The target is macrophage stimulating factor from Enterobacterales, or possibly one domain of it: MKDMKAVVVFTGKDLNIMRTEGGSGYWHARTDRLNDAEYLIAVRNRRETWAVKDLEHGTAFLIAKITGCFKNPDYDDRNVITFDEYAEIHSPDAWKMLTGGQRYPVAYLNAQEAFLRIGVTPEQLEWKKFHPSSPSLPNAVVPSLAEEKTEKLSLNEAIERAKKDISNATGIDSSAITISIKI

The starting binder is a nanobody, numbered sequentially along its chain, as is the target: DVQLVESGGGLVQPGGSLRLSCAASGRTSSIKSTGWFRQAPGKEREFVVAIHGSRIINDAVSLEGRFTISRDNAKNTVYLQINSLRPEDTAVYYCASKESKYIDRARIIELMDYWGQGTLVTVSS

The predicted pose of the binder on its target:
């Protein structure tokens, strides 16, 4: 335990999505750090509109024993972190406690220190078996469920994307949509 | 160190079946992946299928579901079941294992740490 490493991920995906994808993905994670990591800590990120809204933003909800890190060439060589065992937890404000609110959605920590910060004793957890939808790892990425690293859009790009989203949801032509920003 | 020994190769008729075994000894607790590879005459060694933890790693091009990997942890042995054998399956079959958790299908041969000596499968034409 004392030299064990943890990977902390900031994800909008729940356990059902992880079963479909074969683990926690898709991350631009450092493979050397992932190979040394024994534990995954998943924290709810509600930033994306598609994110599961089951928990408050920043709540740690899952600890898992990492078995592998699979490079997916079909999704920009991002990795899926795999596990065969997990425990469900509930630790509010964990992203801030673990990372100080870091912008990048993957962090690498000492596992014992991370567990102390979020109030977890791994020996006392109820470990469950993880049953993915298929024993084979997915060969293809489901684009609408992909975890994206945070990239800042220009104002014009953000406005045009918002107009398109409104148009698709409502049937209103994009040319009829005006977006105003109060400063 | 880890030693791997394949067995179960031989001469079979087309449409037949064969089960290959890969027995591991030594530091077997360090193994994260075990896979099967084959090398037909005049061809380069190619990846067939692997097991990593509870997961099965297949290449992007399926071998039509004719190849099934399984594991017996009590015996430290990994098996390859080959069904509906064809003359094109004639090759030396190798098992290999690695200690790293990292999986990259494009480099899976390069990432293997230990190799067996191989077992010959001949499918009569």
């Amino acid at each position: 335990m004392k030299d064990m490493k943890a990977v902390v991920v900031f994800t909008g995906k729940d356990l059902n999505i992880m079963r479909t994808e074969g683990g926690s993905g898709y991350w631009h994670a450092r493979t050397d750090r992932l190979n040394d990591a024994e534990y995954l800590i998943a924290v709810r990120n509600r930033r994306e509109t598609w994110a599961v809204k089951d928990l408050e933003h920043g709540t740690a909800f899952l600890i898992a024993k990492i078995t592998g890190c699979f490079k997916n060439p079909d999704y920009d060589d991002r990795n899926v972190i795999t596990f065969d065992e997990y425990a469900e937890i509930h630790s509010p404000d964990a992203w801030k406690m673990l990372t100080g609110g870091q912008r990048y959605p993957v962090a690498y920590l000492n596992a014992q220190e991370a567990f102390l910060r979020i109030g977890v004793t791994p020996e006392q957890l109820e470990w469950k078996k993880f049953h993915p939808s298929s024993p084979s790892l997915p060969n293809a990425v489901v684009p609408s469920l992909a975890e994206e690293k945070t990239e800042k859009l220009s104002l014009n790009e953000a406005i045009e994307r918002a107009k398109k989203d409104i148009s698709n949801a409502t049937g209103i032509d994009s040319s009829a949509i005006t977006i105003s920003i109060k400063i | 160190d880890v030693q791997l020994v394949e067995s179960g190769g031989g001469l079979v008729q087309p449409g037949g079946s064969l089960r290959l075994s890969c027995a591991a000894s030594g530091r077997t607790s360090s193994i994260k992946s075990t896979g099967w590879f084959r090398q037909a005459p005049g061809k380069e060694r190619e990846f067939v299928v692997a097991i990593h933890g509870s997961r099965i790693i297949n290449d992007a091009v399926s071998l039509e579901g004719r190849f099934t990997i399984s594991r017996d942890n009590a015996k430290n042995t990994v098996y390859l079941q080959i069904n509906s054998l064809r003359p094109e399956d004639t090759a030396v079959y190798y098992c290999a294992s690695k200690e790293s958790k990292y999986i990259d299908r494009a480099r899976i041969i390069e990432l293997m740490d230990y190799w067996g000596q191989g077992t010959l499968v001949t499918v009569s034409s």

The site centres on a target strand running from Thr67 to Asn72. The binder's CDR3 loop pairs with this strand and reaches the helical residues Thr31 and Asn35. CDR2 meets the same strand, along with the target's Asp84 and a loop around Pro135.

All structures here are modelled, so read every effect on binding as a prediction rather than a measurement. Each candidate is compared with the incumbent, the best design so far.

## Candidate 1: Arg55Ile

In CDR2, Arg55 forms a salt bridge with the target's Asp84, hydrogen-bonds to the backbone of Gly22 and Phe83, and lies against Thr82, Pro132 and Leu137. From what the model says, Arg55Ile likely diminishes binding sharply.

No reliable complex emerges. A short hydrocarbon side chain presumably cannot replace arginine's reach, charge and hydrogen bonds. The starting design remains the incumbent.

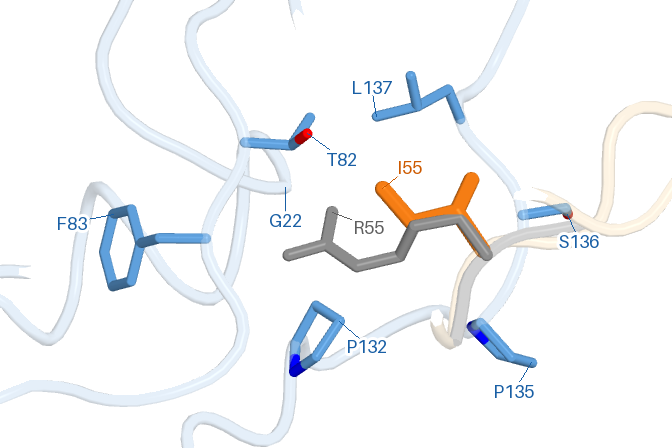
Arg55Ile near the target's Gly22, Thr82 and Phe83, with the old side chain gray, the new one orange and target residues blue. The close-ups each come from a single predicted structure, whose polar contacts are dashed; only those that persist from model to model count as bonds in the text.

## Candidate 2: Tyr102Asn

Tyr102, in CDR3, rests against the target's Thr31 and Lys71. If this substitution were made, binding would probably be about the same.

Asparagine keeps only the Thr31 contact, while the binder's Arg105 gains contacts with the target's Phe70, Leu137 and Pro138. The ring appears dispensable, or its loss is offset. The incumbent stands.

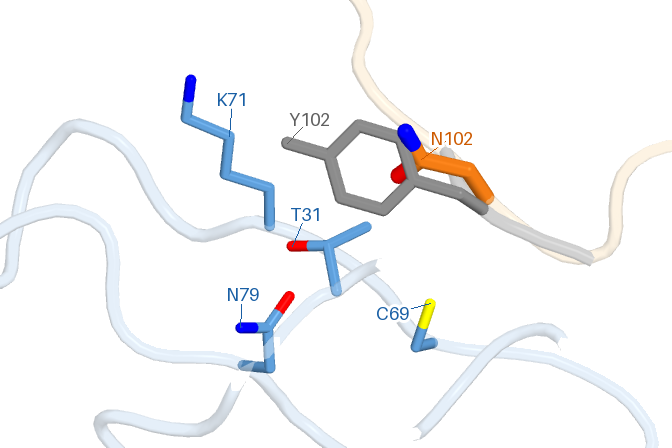
Tyr102Asn beside the target's Thr31 and Lys71.

## Candidate 3: Tyr102Glu

The same tyrosine, between the target's Thr31 and Lys71, now becomes an acid. Taken alone, the Tyr102Glu variant may well bind about as tightly as the incumbent.

Glutamate touches Thr31 but forms no salt bridge with Lys71, and the binder's Asp104 loses its own bridge to that lysine. Arg105 again gains contacts. The position seems tolerant, but the substitution is not kept.

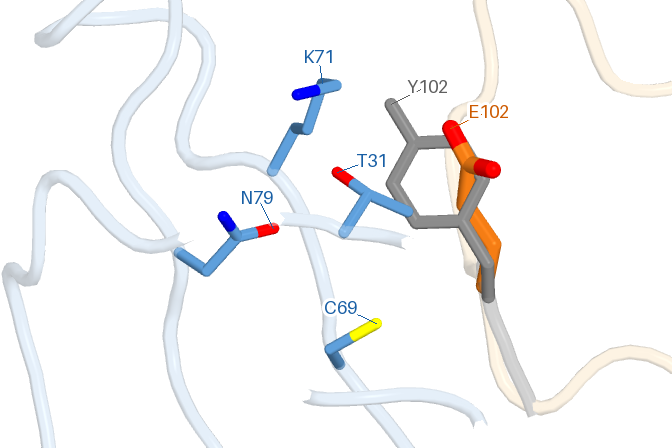
Tyr102Glu beside the target's Thr31 and Lys71.

## Candidate 4: Ile57Asp

Ile57, in CDR2, leans on the target's Phe70. The model suggests that Ile57Asp leaves affinity lower than before.

Aspartate touches the target's Leu137 instead, and the binder's His52 loses its hydrogen bond to the Thr67 backbone. A carboxylate is probably a poor partner for this hydrophobic patch, so isoleucine stays.

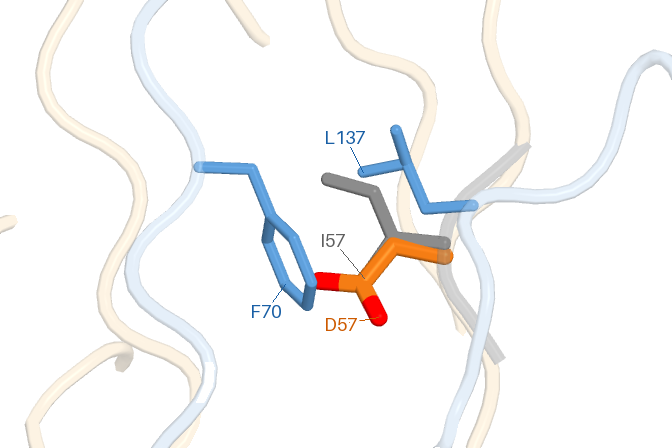
Ile57Asp with the target's Phe70 and Leu137.

## Candidate 5: Arg55Phe

Arg55 combines nonpolar contacts with polar bonds to the target's Gly22, Phe83 and Asp84. From what the model says, Arg55Phe likely weakens binding greatly.

The ring still lies against Thr82, Pro132 and Leu137, but the polar bonds vanish, as do those from the binder's Ser54 to Asp84. Together with the isoleucine result, this suggests that hydrophobic bulk is not enough here. Arginine stays.

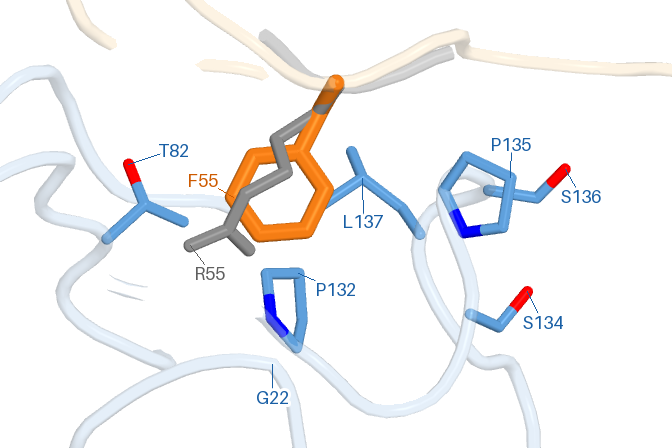
Arg55Phe among the target's Gly22, Thr82, Pro132 and Leu137.

## Candidate 6: Gly53Ser

Gly53, in CDR2, only grazes the target's Asp84. If Gly53Ser were made, binding would probably be improved.

Serine fits against the target's Thr67 and hydrogen-bonds to Asp84, although the binder's Ser54 gives up its backbone bond to that acid. A small polar side chain plausibly fills space that glycine leaves empty. This candidate becomes the incumbent.

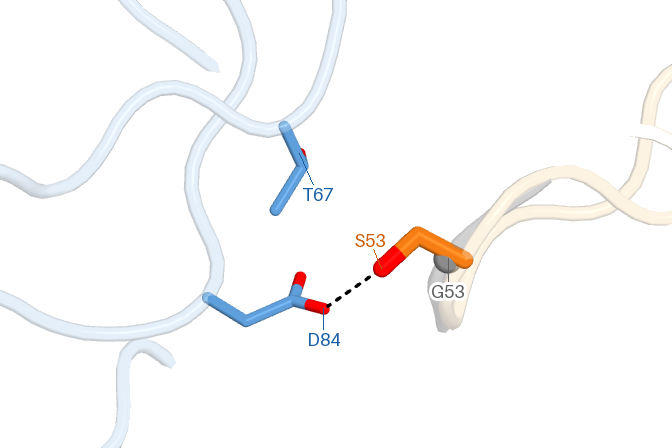
Gly53Ser with the target's Thr67 and Asp84.

## Candidate 7: Asp104Gln

Asp104, in CDR3, lies against the target's Lys71 and forms a salt bridge with it. Taken alone, the Asp104Gln variant may well bind far less tightly than the incumbent.

The model cannot place this binder with confidence. Lost charge may contribute, but Tyr102Glu loses the same bridge at no evident cost, so aspartate may also help shape the loop. It is retained.

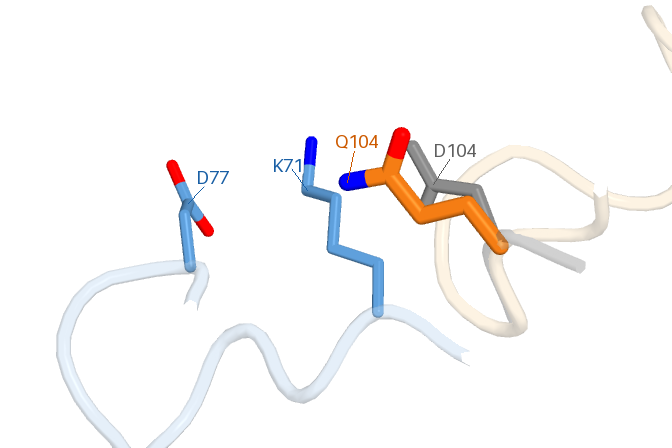
Asp104Gln, laid onto the earlier design's pose, near the target's Lys71 and Asp77.

## Candidate 8: Asp104Tyr

The same acidic partner of the target's Lys71 now becomes aromatic. The model suggests that Asp104Tyr leaves affinity much lower than before.

Again the placement is uncertain. Both replacements are larger and neutral, so size and charge cannot be separated as causes. The incumbent is unchanged.

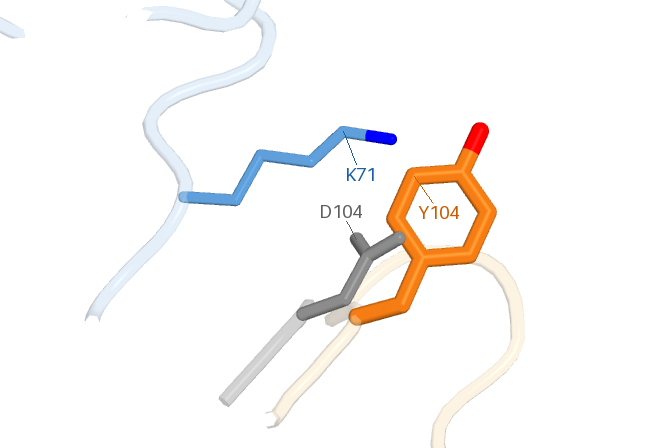
Asp104Tyr, laid onto the earlier design's pose, near the target's Lys71.

## Candidate 9: Asp59Tyr

Asp59, in CDR2, has no lasting contact with the target. From what the model says, Asp59Tyr likely diminishes binding severely.

No dependable binding arrangement appears, and the contacts do not explain why. A bulky ring might disturb the neighbouring CDR2 residues. Aspartate stays.

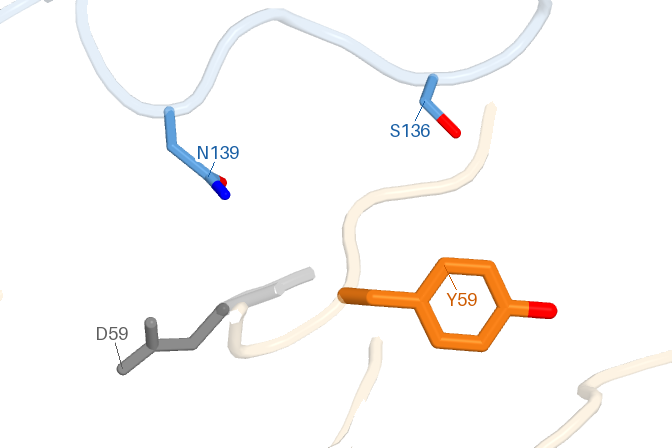
Asp59Tyr, laid onto the earlier design's pose, near the target's Ser136 and Asn139.

## Candidate 10: Lys101Arg

Lys101, in CDR3, hydrogen-bonds to the target's Asn35 and to the backbone of Ala37 and Cys69, and also touches Thr67. If Lys101Arg were made, binding would probably be compromised.

Yet arginine keeps those hydrogen bonds, adds others to the backbone of Asn35 and Ile66, and forms a salt bridge with Glu38. The contacts do not account for the result, though the larger charged group may fit with some strain. Lysine stays.

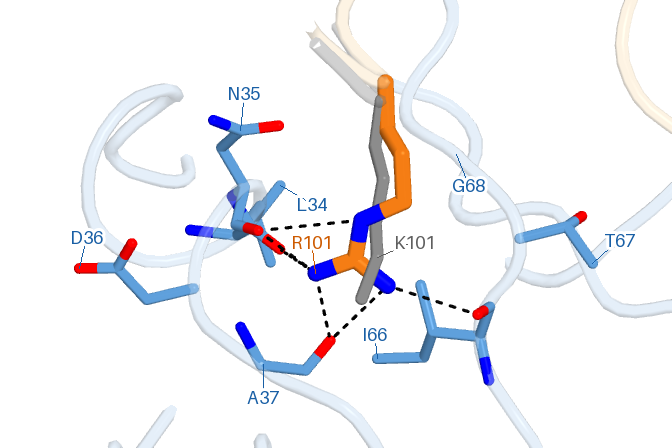
Lys101Arg among the target's Asn35, Ala37, Ile66 and Thr67.

## Candidate 11: Ile56Thr

Ile56, in CDR2, makes backbone-to-backbone hydrogen bonds with the target's Pro135 and Leu137. Taken alone, the Ile56Thr variant may well bind much less tightly than the incumbent.

Both bonds survive, so the contacts leave the drop unexplained. The larger, nonpolar isoleucine may simply suit this proline-containing loop better, and it is retained.

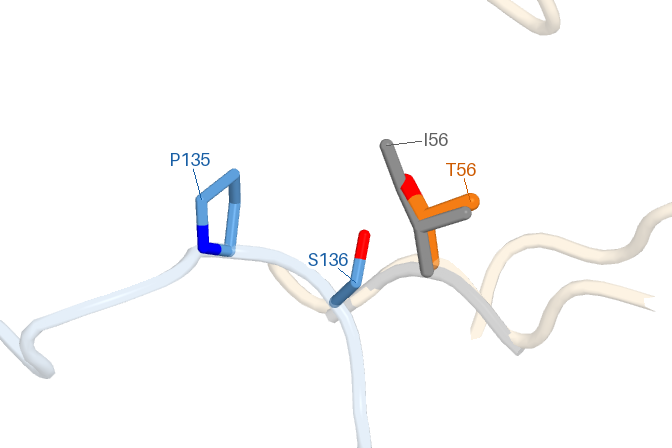
Ile56Thr beside the target's Pro135 and Ser136.

## Candidate 12: Ser100Pro

Ser100, in CDR3, hydrogen-bonds to the target's Asn35. The model suggests that Ser100Pro leaves affinity far lower than before.

The complex is no longer well defined. Proline lacks both the hydroxyl and the backbone NH, and its rigid ring may distort the loop just before it pairs with the target strand. Serine stays.

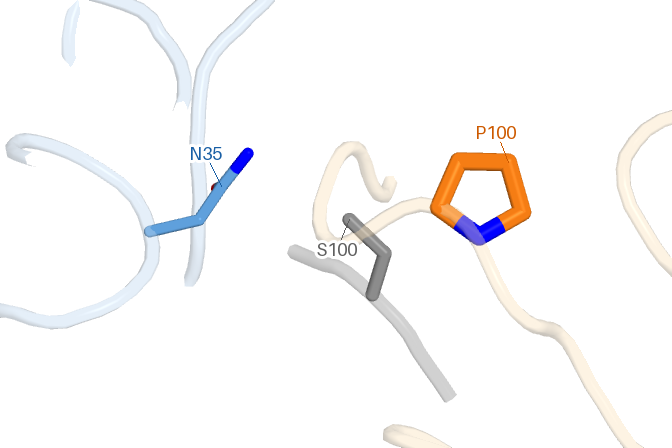
Ser100Pro near the target's Asn35.

## Candidate 13: Ser54Gly

Ser54, in CDR2, hydrogen-bonds to the target's Asp84. From what the model says, Ser54Gly likely enhances binding.

Glycine loses that bond and just brushes the target's Pro135, but its neighbours adjust. His52 switches its hydrogen bond from the target's Thr67 backbone to Cys69, Ser53 takes up the Thr67 bond, and Ile56 settles against Ser136. In CDR3, Lys101 loses its backbone bond to Asn35 and Asp104 its salt bridge.

Glycine's flexibility may let CDR2 seat itself better. The new incumbent carries Gly53Ser + Ser54Gly.

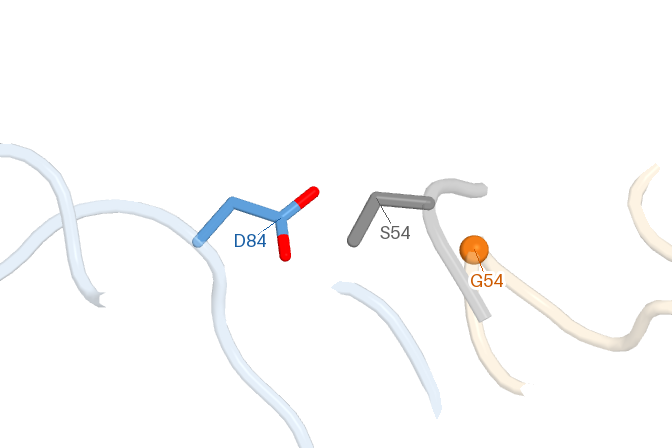
Ser54Gly near the target's Asp84.

## Candidate 14: Tyr102Phe

In this incumbent, Tyr102 hydrogen-bonds to the target's Thr31 and also touches Asn35, Cys69 and Lys71. If Tyr102Phe were made, binding would probably be essentially untouched.

Phenylalanine keeps the ring contacts and loses only the hydrogen bond, so the hydroxyl seems to add little. The incumbent stands.

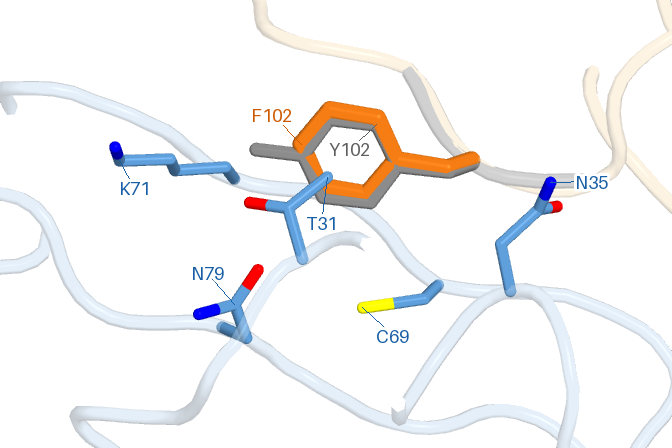
Tyr102Phe among the target's Thr31, Asn35, Cys69 and Lys71.

## Candidate 15: Arg105Tyr

Arg105, in CDR3, lies along the target's Phe70, hydrogen-bonds to Asn72 and the Lys71 backbone, and forms a salt bridge with Asp74. Taken alone, the Arg105Tyr variant may well bind far less tightly than the incumbent.

The model finds no convincing placement. A rigid, neutral ring probably cannot stand in for a flexible chain with a charged tip. Arginine stays.

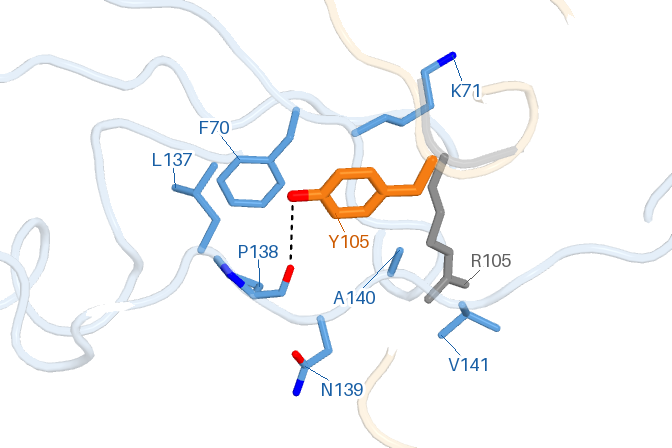
Arg105Tyr near the target's Phe70, Lys71 and Asn139.

## Candidate 16: Ala106Ser

Ala106, in CDR3, rests on the target's Pro73. The model suggests that Ala106Ser leaves affinity about where it was.

Serine keeps that contact, while the binder's Lys101 loses touch with the target's Ile66. Either small side chain seems to fit, and the substitution is not kept.

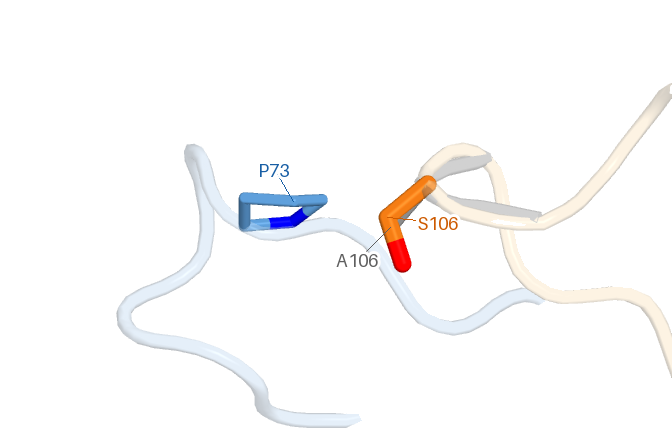
Ala106Ser beside the target's Pro73.

## What the target wants

The best design overall is Gly53Ser + Ser54Gly, which is predicted to bind far better than the start, with a confidently modelled interface: DVQLVESGGGLVQPGGSLRLSCAASGRTSSIKSTGWFRQAPGKEREFVVAIHSGRIINDAVSLEGRFTISRDNAKNTVYLQINSLRPEDTAVYYCASKESKYIDRARIIELMDYWGQGTLVTVSS

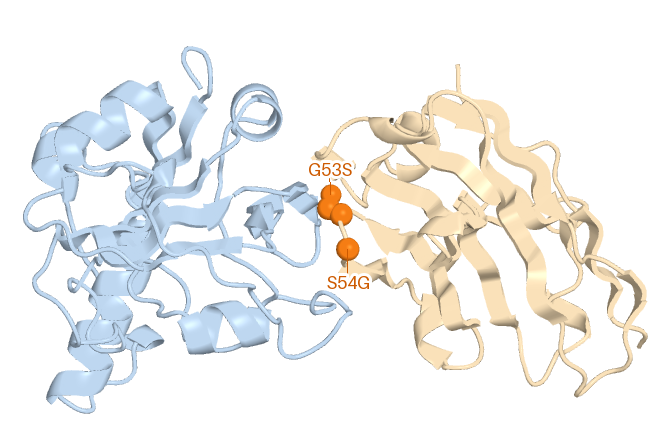
The whole final complex, with the target pale blue, the binder pale orange and the side chains that differ from the start as orange spheres.

In CDR2, the predictions favor a small polar serine at 53, against the target's Thr67, followed by a flexible glycine at 54, which is tested only alongside that serine. They favor arginine at 55 for the target's Asp84 and nearby backbone, and nonpolar isoleucines at 56 and 57, by Pro135 and Phe70.

In CDR3, the backbone of Lys101, Ile103 and Arg105 pairs with the target's Cys69 and Lys71. The predictions favor serine at 100 to meet Asn35, lysine over arginine at 101, a short acid at 104 beside Lys71, and arginine at 105 to reach Asp74. Position 102 tolerates aromatic, amide and acidic side chains, and 106 accepts alanine or serine.

The changes to avoid, on these predictions, are uncharged replacements for Arg55, Asp104 or Arg105, polar residues at 56 or 57, proline at 100 and tyrosine at 59. Extra contacts alone are a poor guide: Lys101Arg adds hydrogen bonds yet is predicted to bind less well, while Ser54Gly gives up its own and is predicted to bind better.